# Nanobody substitutions against a Granulibacter bethesdensis cytosolic protein

A tryptophan on a helix is the only aromatic residue in the site examined on this cytosolic protein from Granulibacter bethesdensis. The site also includes a charged loop and a strand.

Target sequence: MHPFRTRPEMSTAPTLLHIISPEDWQNALKEGCYAPPGLEREGFIHLCTPEQLSFVLRLHYPDQDGLLLLSLSADDLSALLRWEVSEPDQPPFPHLYGALRTDHVLSIRPVTPQDRV

Starting nanobody (VHH): QVQLVETGGGLVQAGGSLRLSCVASGGTFSAPNEGWFRQAPGKERDFVAGIFVADGSTYYQDSVKGRFTISRDNAKNTVYLQMNSLKPEDTAVYYCKALVLVDSDINEYLAVWGRGTLVTVSS

Co-folded model of the target and the binder:
């Protein structure tokens, strides 16, 4: 028997974010993964960093309420992750080249007005 | 802090049955969604079954539909996975998972995982 205590692991893996509707999230849970139509059309799912969130919300979701925010670990996604320039004068954005597996979601919350500033 | 503990794993012959349990403990527990995943040796973790607590609706990966049943006992804060007609392909470590409310001011839910229970199905 091992009485030894392991130290708590402090995760420092970079956090990536995805904006999703509640309807799409419910369907993703039922399937075990999320494969939006854009994945077939573009070949990847759009993600962002916390620093890019307000830009993405203003550009792509300016008047949409009720959205959810998924938090993901870049380490869990690394095999399918590419950082690509997709907006002028913006740093590269993380693109996920495959379906988003629900077991990779670390946390979920609603998008808030503070996220847009 | 909420903890999830799976029990009920073991060795069973093909065609047999097992019932897994997942008990939540460690404070106030509010989780709108709970489920089971499994990981076979050398494979990525796969979704198995889930339940929405609000309306009790259940959903399953195609490979287990008709053989596995997820259910919840709200009074005991326990989720079950009844596994019937087991096949060698069902051999895996089974994990329960819940999205647990951790910040009610912003309605943030954290994914919490159990340590897993091993199910071995012999031919």
């Amino acid at each position: 028997m091992h009485p030894f205590r392991t130290r708590p692991e402090m995760s420092t893996a970079p956090t990536l974010l995805h904006i999703i509707s509640p309807e799409d999230w419910q369907n993703a849970l039922k399937e075990g993964c999320y494969a939006p139509p854009g994945l077939e059309r573009e070949g990847f799912i759009h993600l962002c960093t916390p620093e890019q969130l307000s830009f993405v919300l203003r550009l792509h979701y300016p008047d949409q309420d009720g959205l959810l925010l998924l938090s993901l670990s870049a380490d869990d996604l690394s095999a399918l992750l590419r950082w690509e320039v997709s907006e002028p004068d913006q740093p590269p954005f993380p693109h996920l080249y495959g379906a988003l597996r629900t077991d990779h979601v670390l946390s979920i919350r609603p998008v808030t007005p503070q996220d847009r500033v | 802090q909420v903890q999830l503990v799976e029990t009920g794993g073991g060795l069973v012959q093909a065609g047999g049955s097992l019932r897994l349990s997942c008990v939540a403990s460690g404070g106030t527990f509010s989780a709108p969604n709970e489920g089971w995943f499994r990981q076979a040796p050398g494979k990525e973790r796969d979704f198995v079954a889930g339940i929405f607590v609000a309306d009790g609706s259940t959903y399953y990966q195609d490979s287990v539909k008709g053989r596995f049943t997820i259910s919840r006992d709200n009074a005991k804060n326990t989720v079950y996975l009844q596994m019937n007609s087991l096949k060698p392909e069902d051999t895996a470590v089974y994990y329960c998972k819940a999205l647990v409310l951790v910040d009610s001011d912003i309605n943030e839910y954290l994914a919490v995982w159990g340590r897993g229970t091993l199910v071995t199905v012999s031919s």

All structures were predicted, and effects on binding were judged computationally, not measured. Residues are numbered sequentially along each chain, not by an antibody scheme.

In the starting model, the binder's CDR1 and CDR2 loops met the target helix around L29, while CDR3 ran along target L106 to P110. Framework residues E44 and R45 formed salt bridges with target R101 and D103, respectively.

## 1. L99Y and Y109R

In CDR3, L99 grazed target W25, while Y109 lay against target I108, their backbones hydrogen-bonded. The variant scored far below the starting design. No reliable pose emerged, leaving the effects of added bulk and charge unresolved.

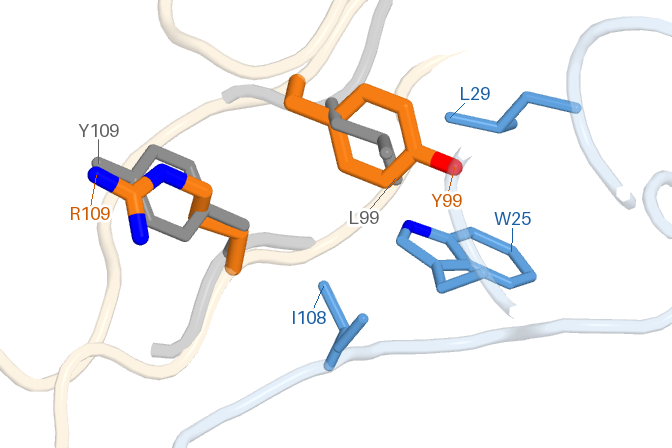
L99Y and Y109R overlaid on the earlier pose near target W25, L29 and I108, with old side chains gray, new ones orange and target residues blue. Here and below, any dashes link polar atoms that lie close in one sampled model; the discussion ignores those that don't recur across predictions.

## 2. F52W and N107T

F52 in CDR2 rested on target Q26, L29 and K30, and N107 in CDR3 on target P110. This pair gave a much poorer predicted binder. T107 kept its contact but W52 lost K30, suggesting that the larger ring fitted the helix less well.

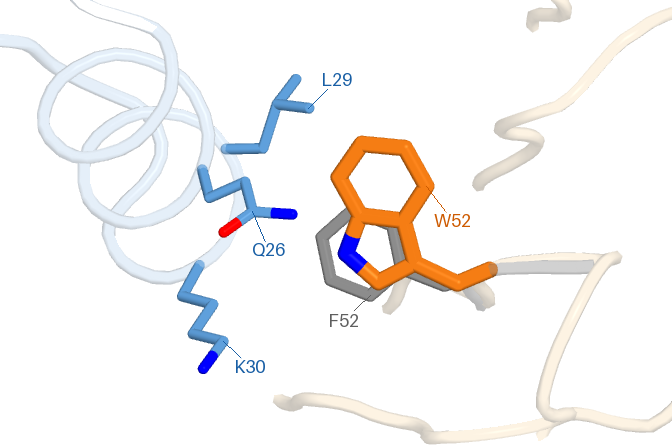
F52W beside target Q26, L29 and K30.

## 3. Y59F and N107G

Y59 in CDR2 contacted target L29 and K30, while binder N107 met target P110. The variant scored well below the starting design and could not be placed confidently. Either the missing hydroxyl or glycine's flexibility might have been responsible.

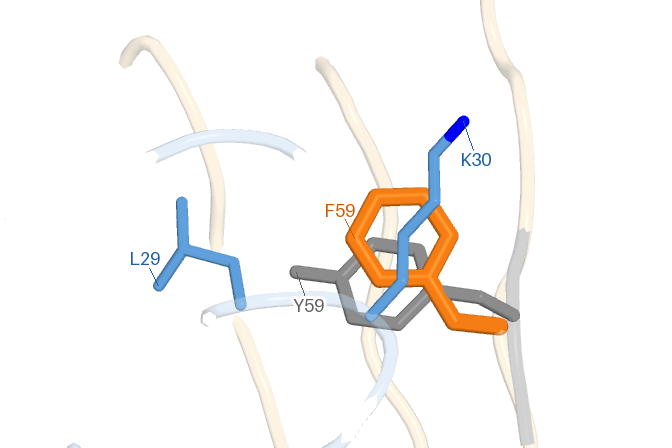
Y59F overlaid on the earlier pose near target L29 and K30.

## 4. N107G and Y109H

Both CDR3 positions lay along the target strand, N107 at P110 and Y109 at I108. The variant was a better predicted binder, and both substitutions were carried forward. H109 retained the backbone hydrogen bond, while G107 only brushed target I108, R109 and P110. These lighter contacts did not explain the gain. Since N107G was tolerated here, Y59F became the likelier cause of the loss in variant 3.

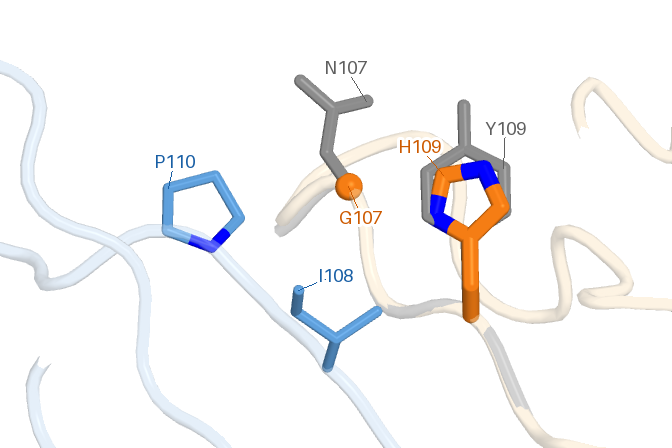
Y109H and N107G beside target I108 and P110.

## 5. N33S and L110F

N33 in CDR1 lightly touched target L29, as L110 in CDR3 did target L106 and S107. The result scored far below the best design so far. Its pose was uncertain, and neither substitution could be singled out.

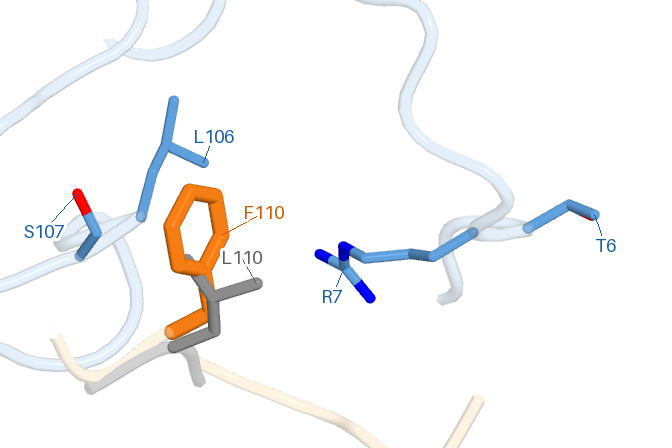
L110F near target T6, R7, L106 and S107.

## 6. F52P and L110W

Binder F52 spanned target Q26, L29 and K30, whereas L110 skimmed the target strand. A much poorer predicted binder resulted. P52 kept only L29, and W110 reached target R7, P8 and S107. Binder K97 gained a hydrogen bond to the target T102 backbone, but binder E44 lost its packing against target R101. The lost packing may have outweighed the additions.

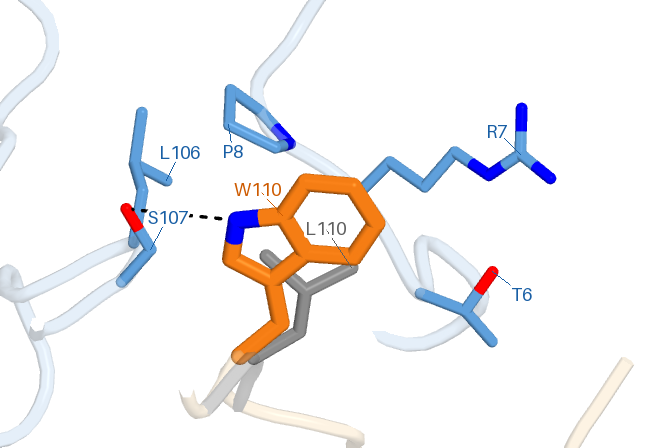
L110W near target T6, R7, P8, L106 and S107.

## 7. F52N and V112P

Binder F52 covered the target helix, while V112 in CDR3 had no consistent contact. The variant fell far below the best design so far. It lacked a dependable pose, perhaps because the ring was gone or proline distorted CDR3.

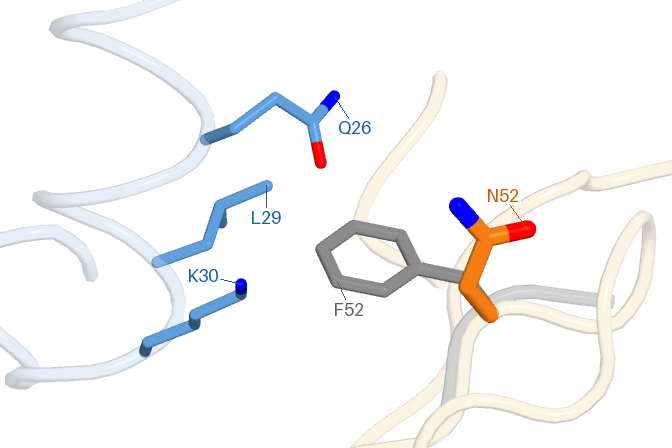
F52N overlaid on the earlier pose near target Q26, L29 and K30.

## 8. L110I and A111G

Next to the lightly engaged L110 in CDR3, A111 contacted target L106 and shared a backbone hydrogen bond with it. This was a far poorer predicted binder, with no settled placement. Glycine may have loosened the backbone pairing, although isoleucine could also have contributed.

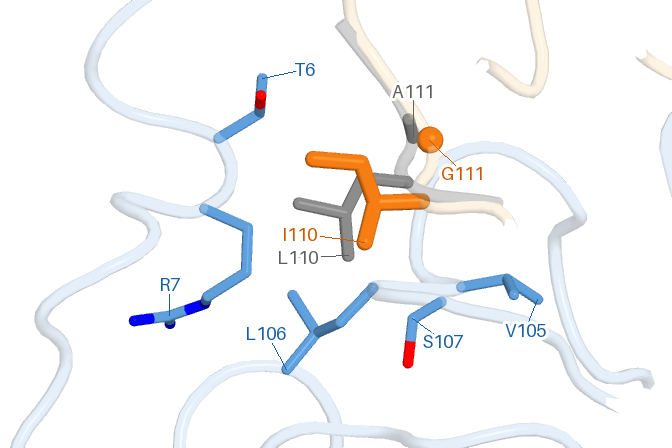
A111G and L110I near target T6, R7, V105, L106 and S107.

## 9. I106T and V112H

In CDR3, I106 grazed target R109 and P110, and V112 had no steady partner. The variant scored below the best design so far. Contacts at both positions were unchanged, and binder K97 gained a hydrogen bond to the target T102 backbone, leaving the decline unexplained.

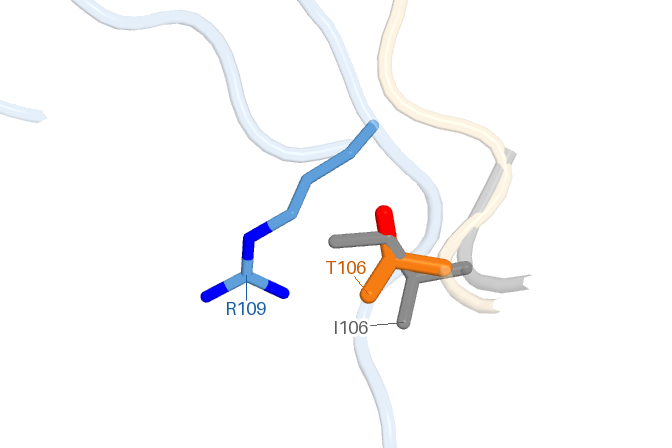
I106T beside target R109.

## 10. L99G and V102I

Binder L99 brushed target W25, while V102, also in CDR3, made no persistent contact. The variant was a much poorer predicted binder. No reliable pose was found; removing the leucine side chain may have left the loop less supported.

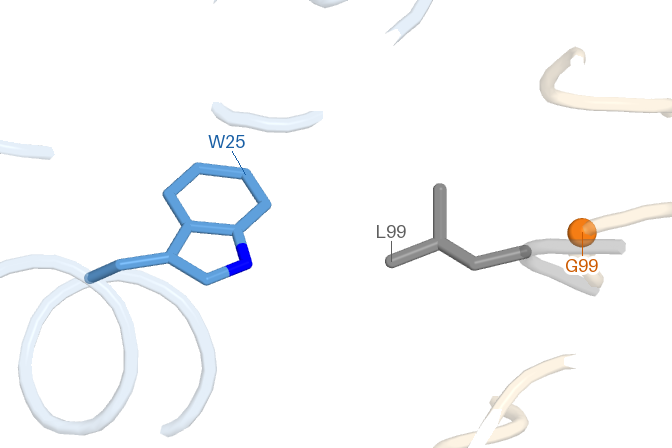
L99G overlaid on the earlier pose near target W25.

## 11. F52I and E108Y

Binder F52 sat on the target helix, and E108 in CDR3 lay against target R109. Together the substitutions scored far below the best design so far. The pose was unresolved, possibly through loss of the flat ring or of the negative charge beside arginine.

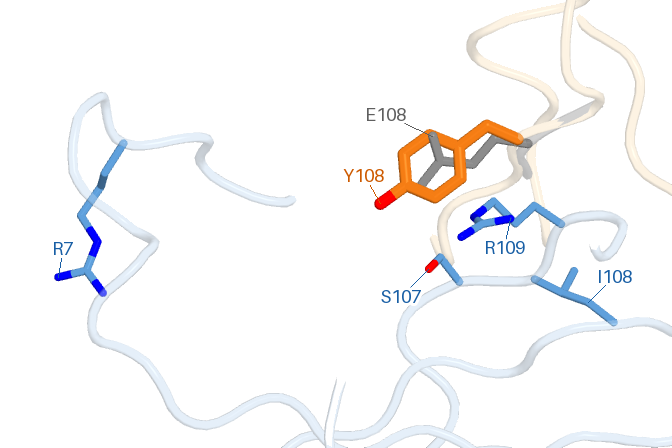
E108Y near target R7, S107, I108 and R109.

## 12. Y59D and L110V

Binder Y59 rested on target L29 and K30, while L110 just reached the target strand. The outcome was a far poorer predicted binder that could not be positioned reliably. A short, charged aspartate probably could not replace a ring against leucine.

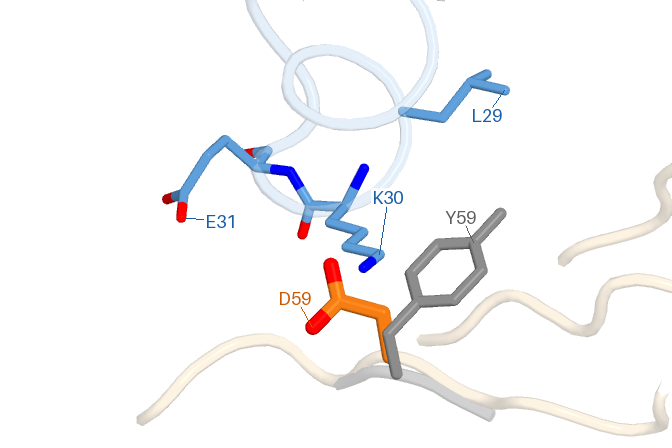
Y59D overlaid on the earlier pose near target L29, K30 and E31.

## 13. L99T and L110V

These CDR3 leucines made glancing contacts, L99 with target W25 and L110 with target L106 and S107. The variant scored well below the best design so far. Its placement was uncertain, and the shorter, β-branched side chains may have altered the loop's shape.

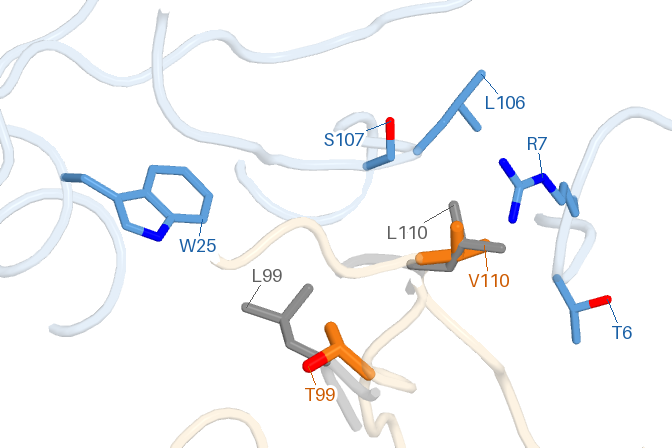
L99T and L110V overlaid on the earlier pose near target T6, R7, W25, L106 and S107.

## 14. L110Y and A111S

Binder L110 skimmed the target strand, where binder A111 paired with target L106. Replacing them produced a much poorer predicted binder. No trustworthy pose remained to show whether tyrosine's bulk or serine's polarity was the cause.

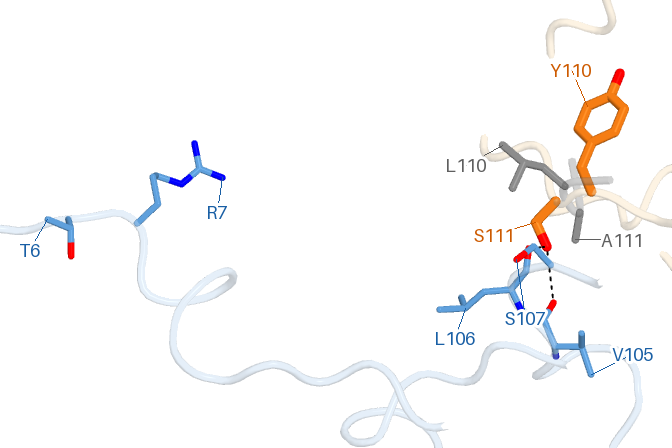
A111S and L110Y near target T6, R7, V105, L106 and S107.

## 15. I106P and L110M

Binder I106 lightly touched target R109 and P110, and binder L110 grazed target L106 and S107. This variant scored far below the best design so far. P106 pressed against target R109 and T112, M110 stayed marginal, and binder K97 hydrogen-bonded to the target T102 backbone. These contacts did not explain the loss, though proline may have strained CDR3.

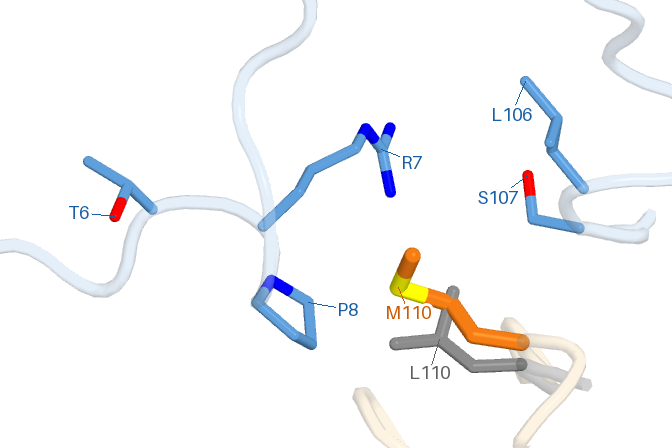
L110M near target T6, R7, P8, L106 and S107.

## 16. P32Y and L110Q

P32 in CDR1 had no stable contact, and binder L110 only brushed target L106 and S107. The variant scored above the best design so far, and both substitutions were kept. Y32 lay against target W25, L29 and I108, Q110 against target S107, and binder L99 now packed against W25. The tyrosine plausibly covered a hydrophobic patch between helix and strand, while glutamine may have suited the polar serine, but neither was tested alone.

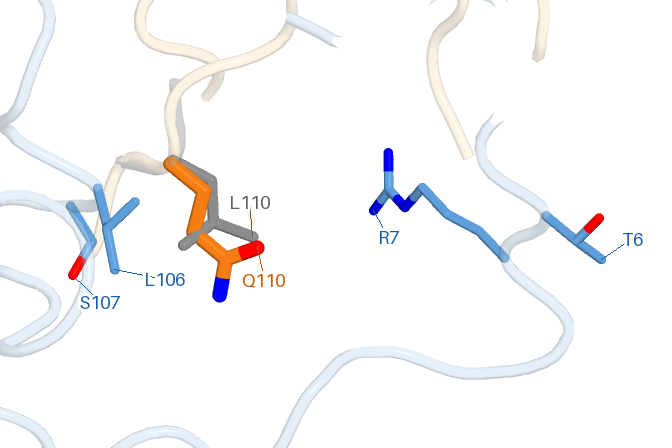
L110Q near target T6, R7, L106 and S107.

## 17. F52E and Y59D

Both CDR2 rings contacted target L29 and K30, with F52 also reaching Q26. The variant was a much poorer predicted binder than variant 16 and had no convincing pose. Despite the nearby lysine, acidic side chains apparently could not replace aromatic packing.

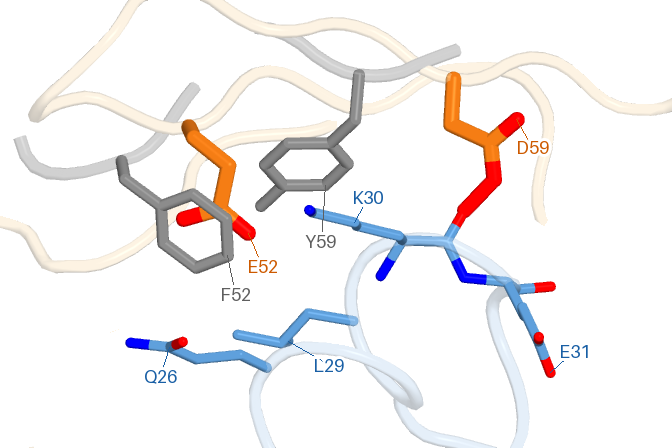
F52E and Y59D overlaid on the earlier pose near target Q26, L29, K30 and E31.

## Final design and target preferences

The best design overall was variant 16, carrying P32Y, N107G, Y109H and L110Q. It was a far better predicted binder than the starting nanobody, with a confidently modelled interface.

Final sequence: QVQLVETGGGLVQAGGSLRLSCVASGGTFSAYNEGWFRQAPGKERDFVAGIFVADGSTYYQDSVKGRFTISRDNAKNTVYLQMNSLKPEDTAVYYCKALVLVDSDIGEHQAVWGRGTLVTVSS

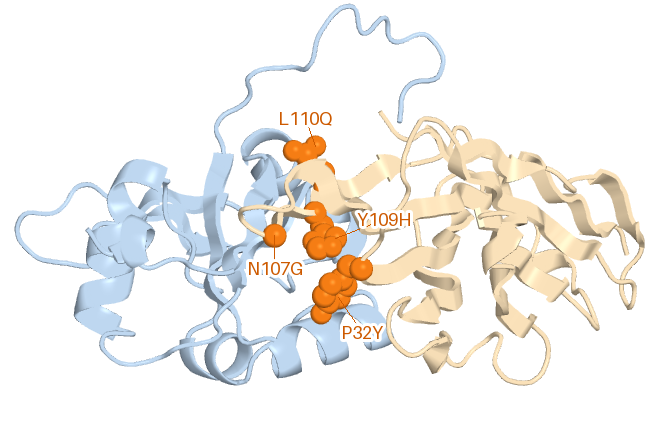
The final complex, with the target pale blue, the binder pale orange and side chains differing from the start as orange spheres.

The predictions favored aromatic side chains against the target helix: binder F52 and Y59 over target L29 and K30, and binder Y32 bridging target W25, L29 and I108, with binder L99 alongside. At the target loop, binder E44 and R45 complemented the charges of R101 and D103, and binder F37 and W113 packed against D103. These framework contacts were retained but never tested by substitution.

Along the target strand, the favored designs kept backbone hydrogen bonds from binder positions 109 and 111 to target I108 and L106. The best combination had glycine at binder position 107, glutamate at 108, histidine at 109, polar glutamine at 110 and small alanine at 111.

The predictions disfavored variants that replaced binder F52, Y59, L99 or A111, introduced proline into CDR3, or exchanged L110 for another hydrophobic or aromatic residue. Because substitutions always came in pairs, each single-position preference remains an inference.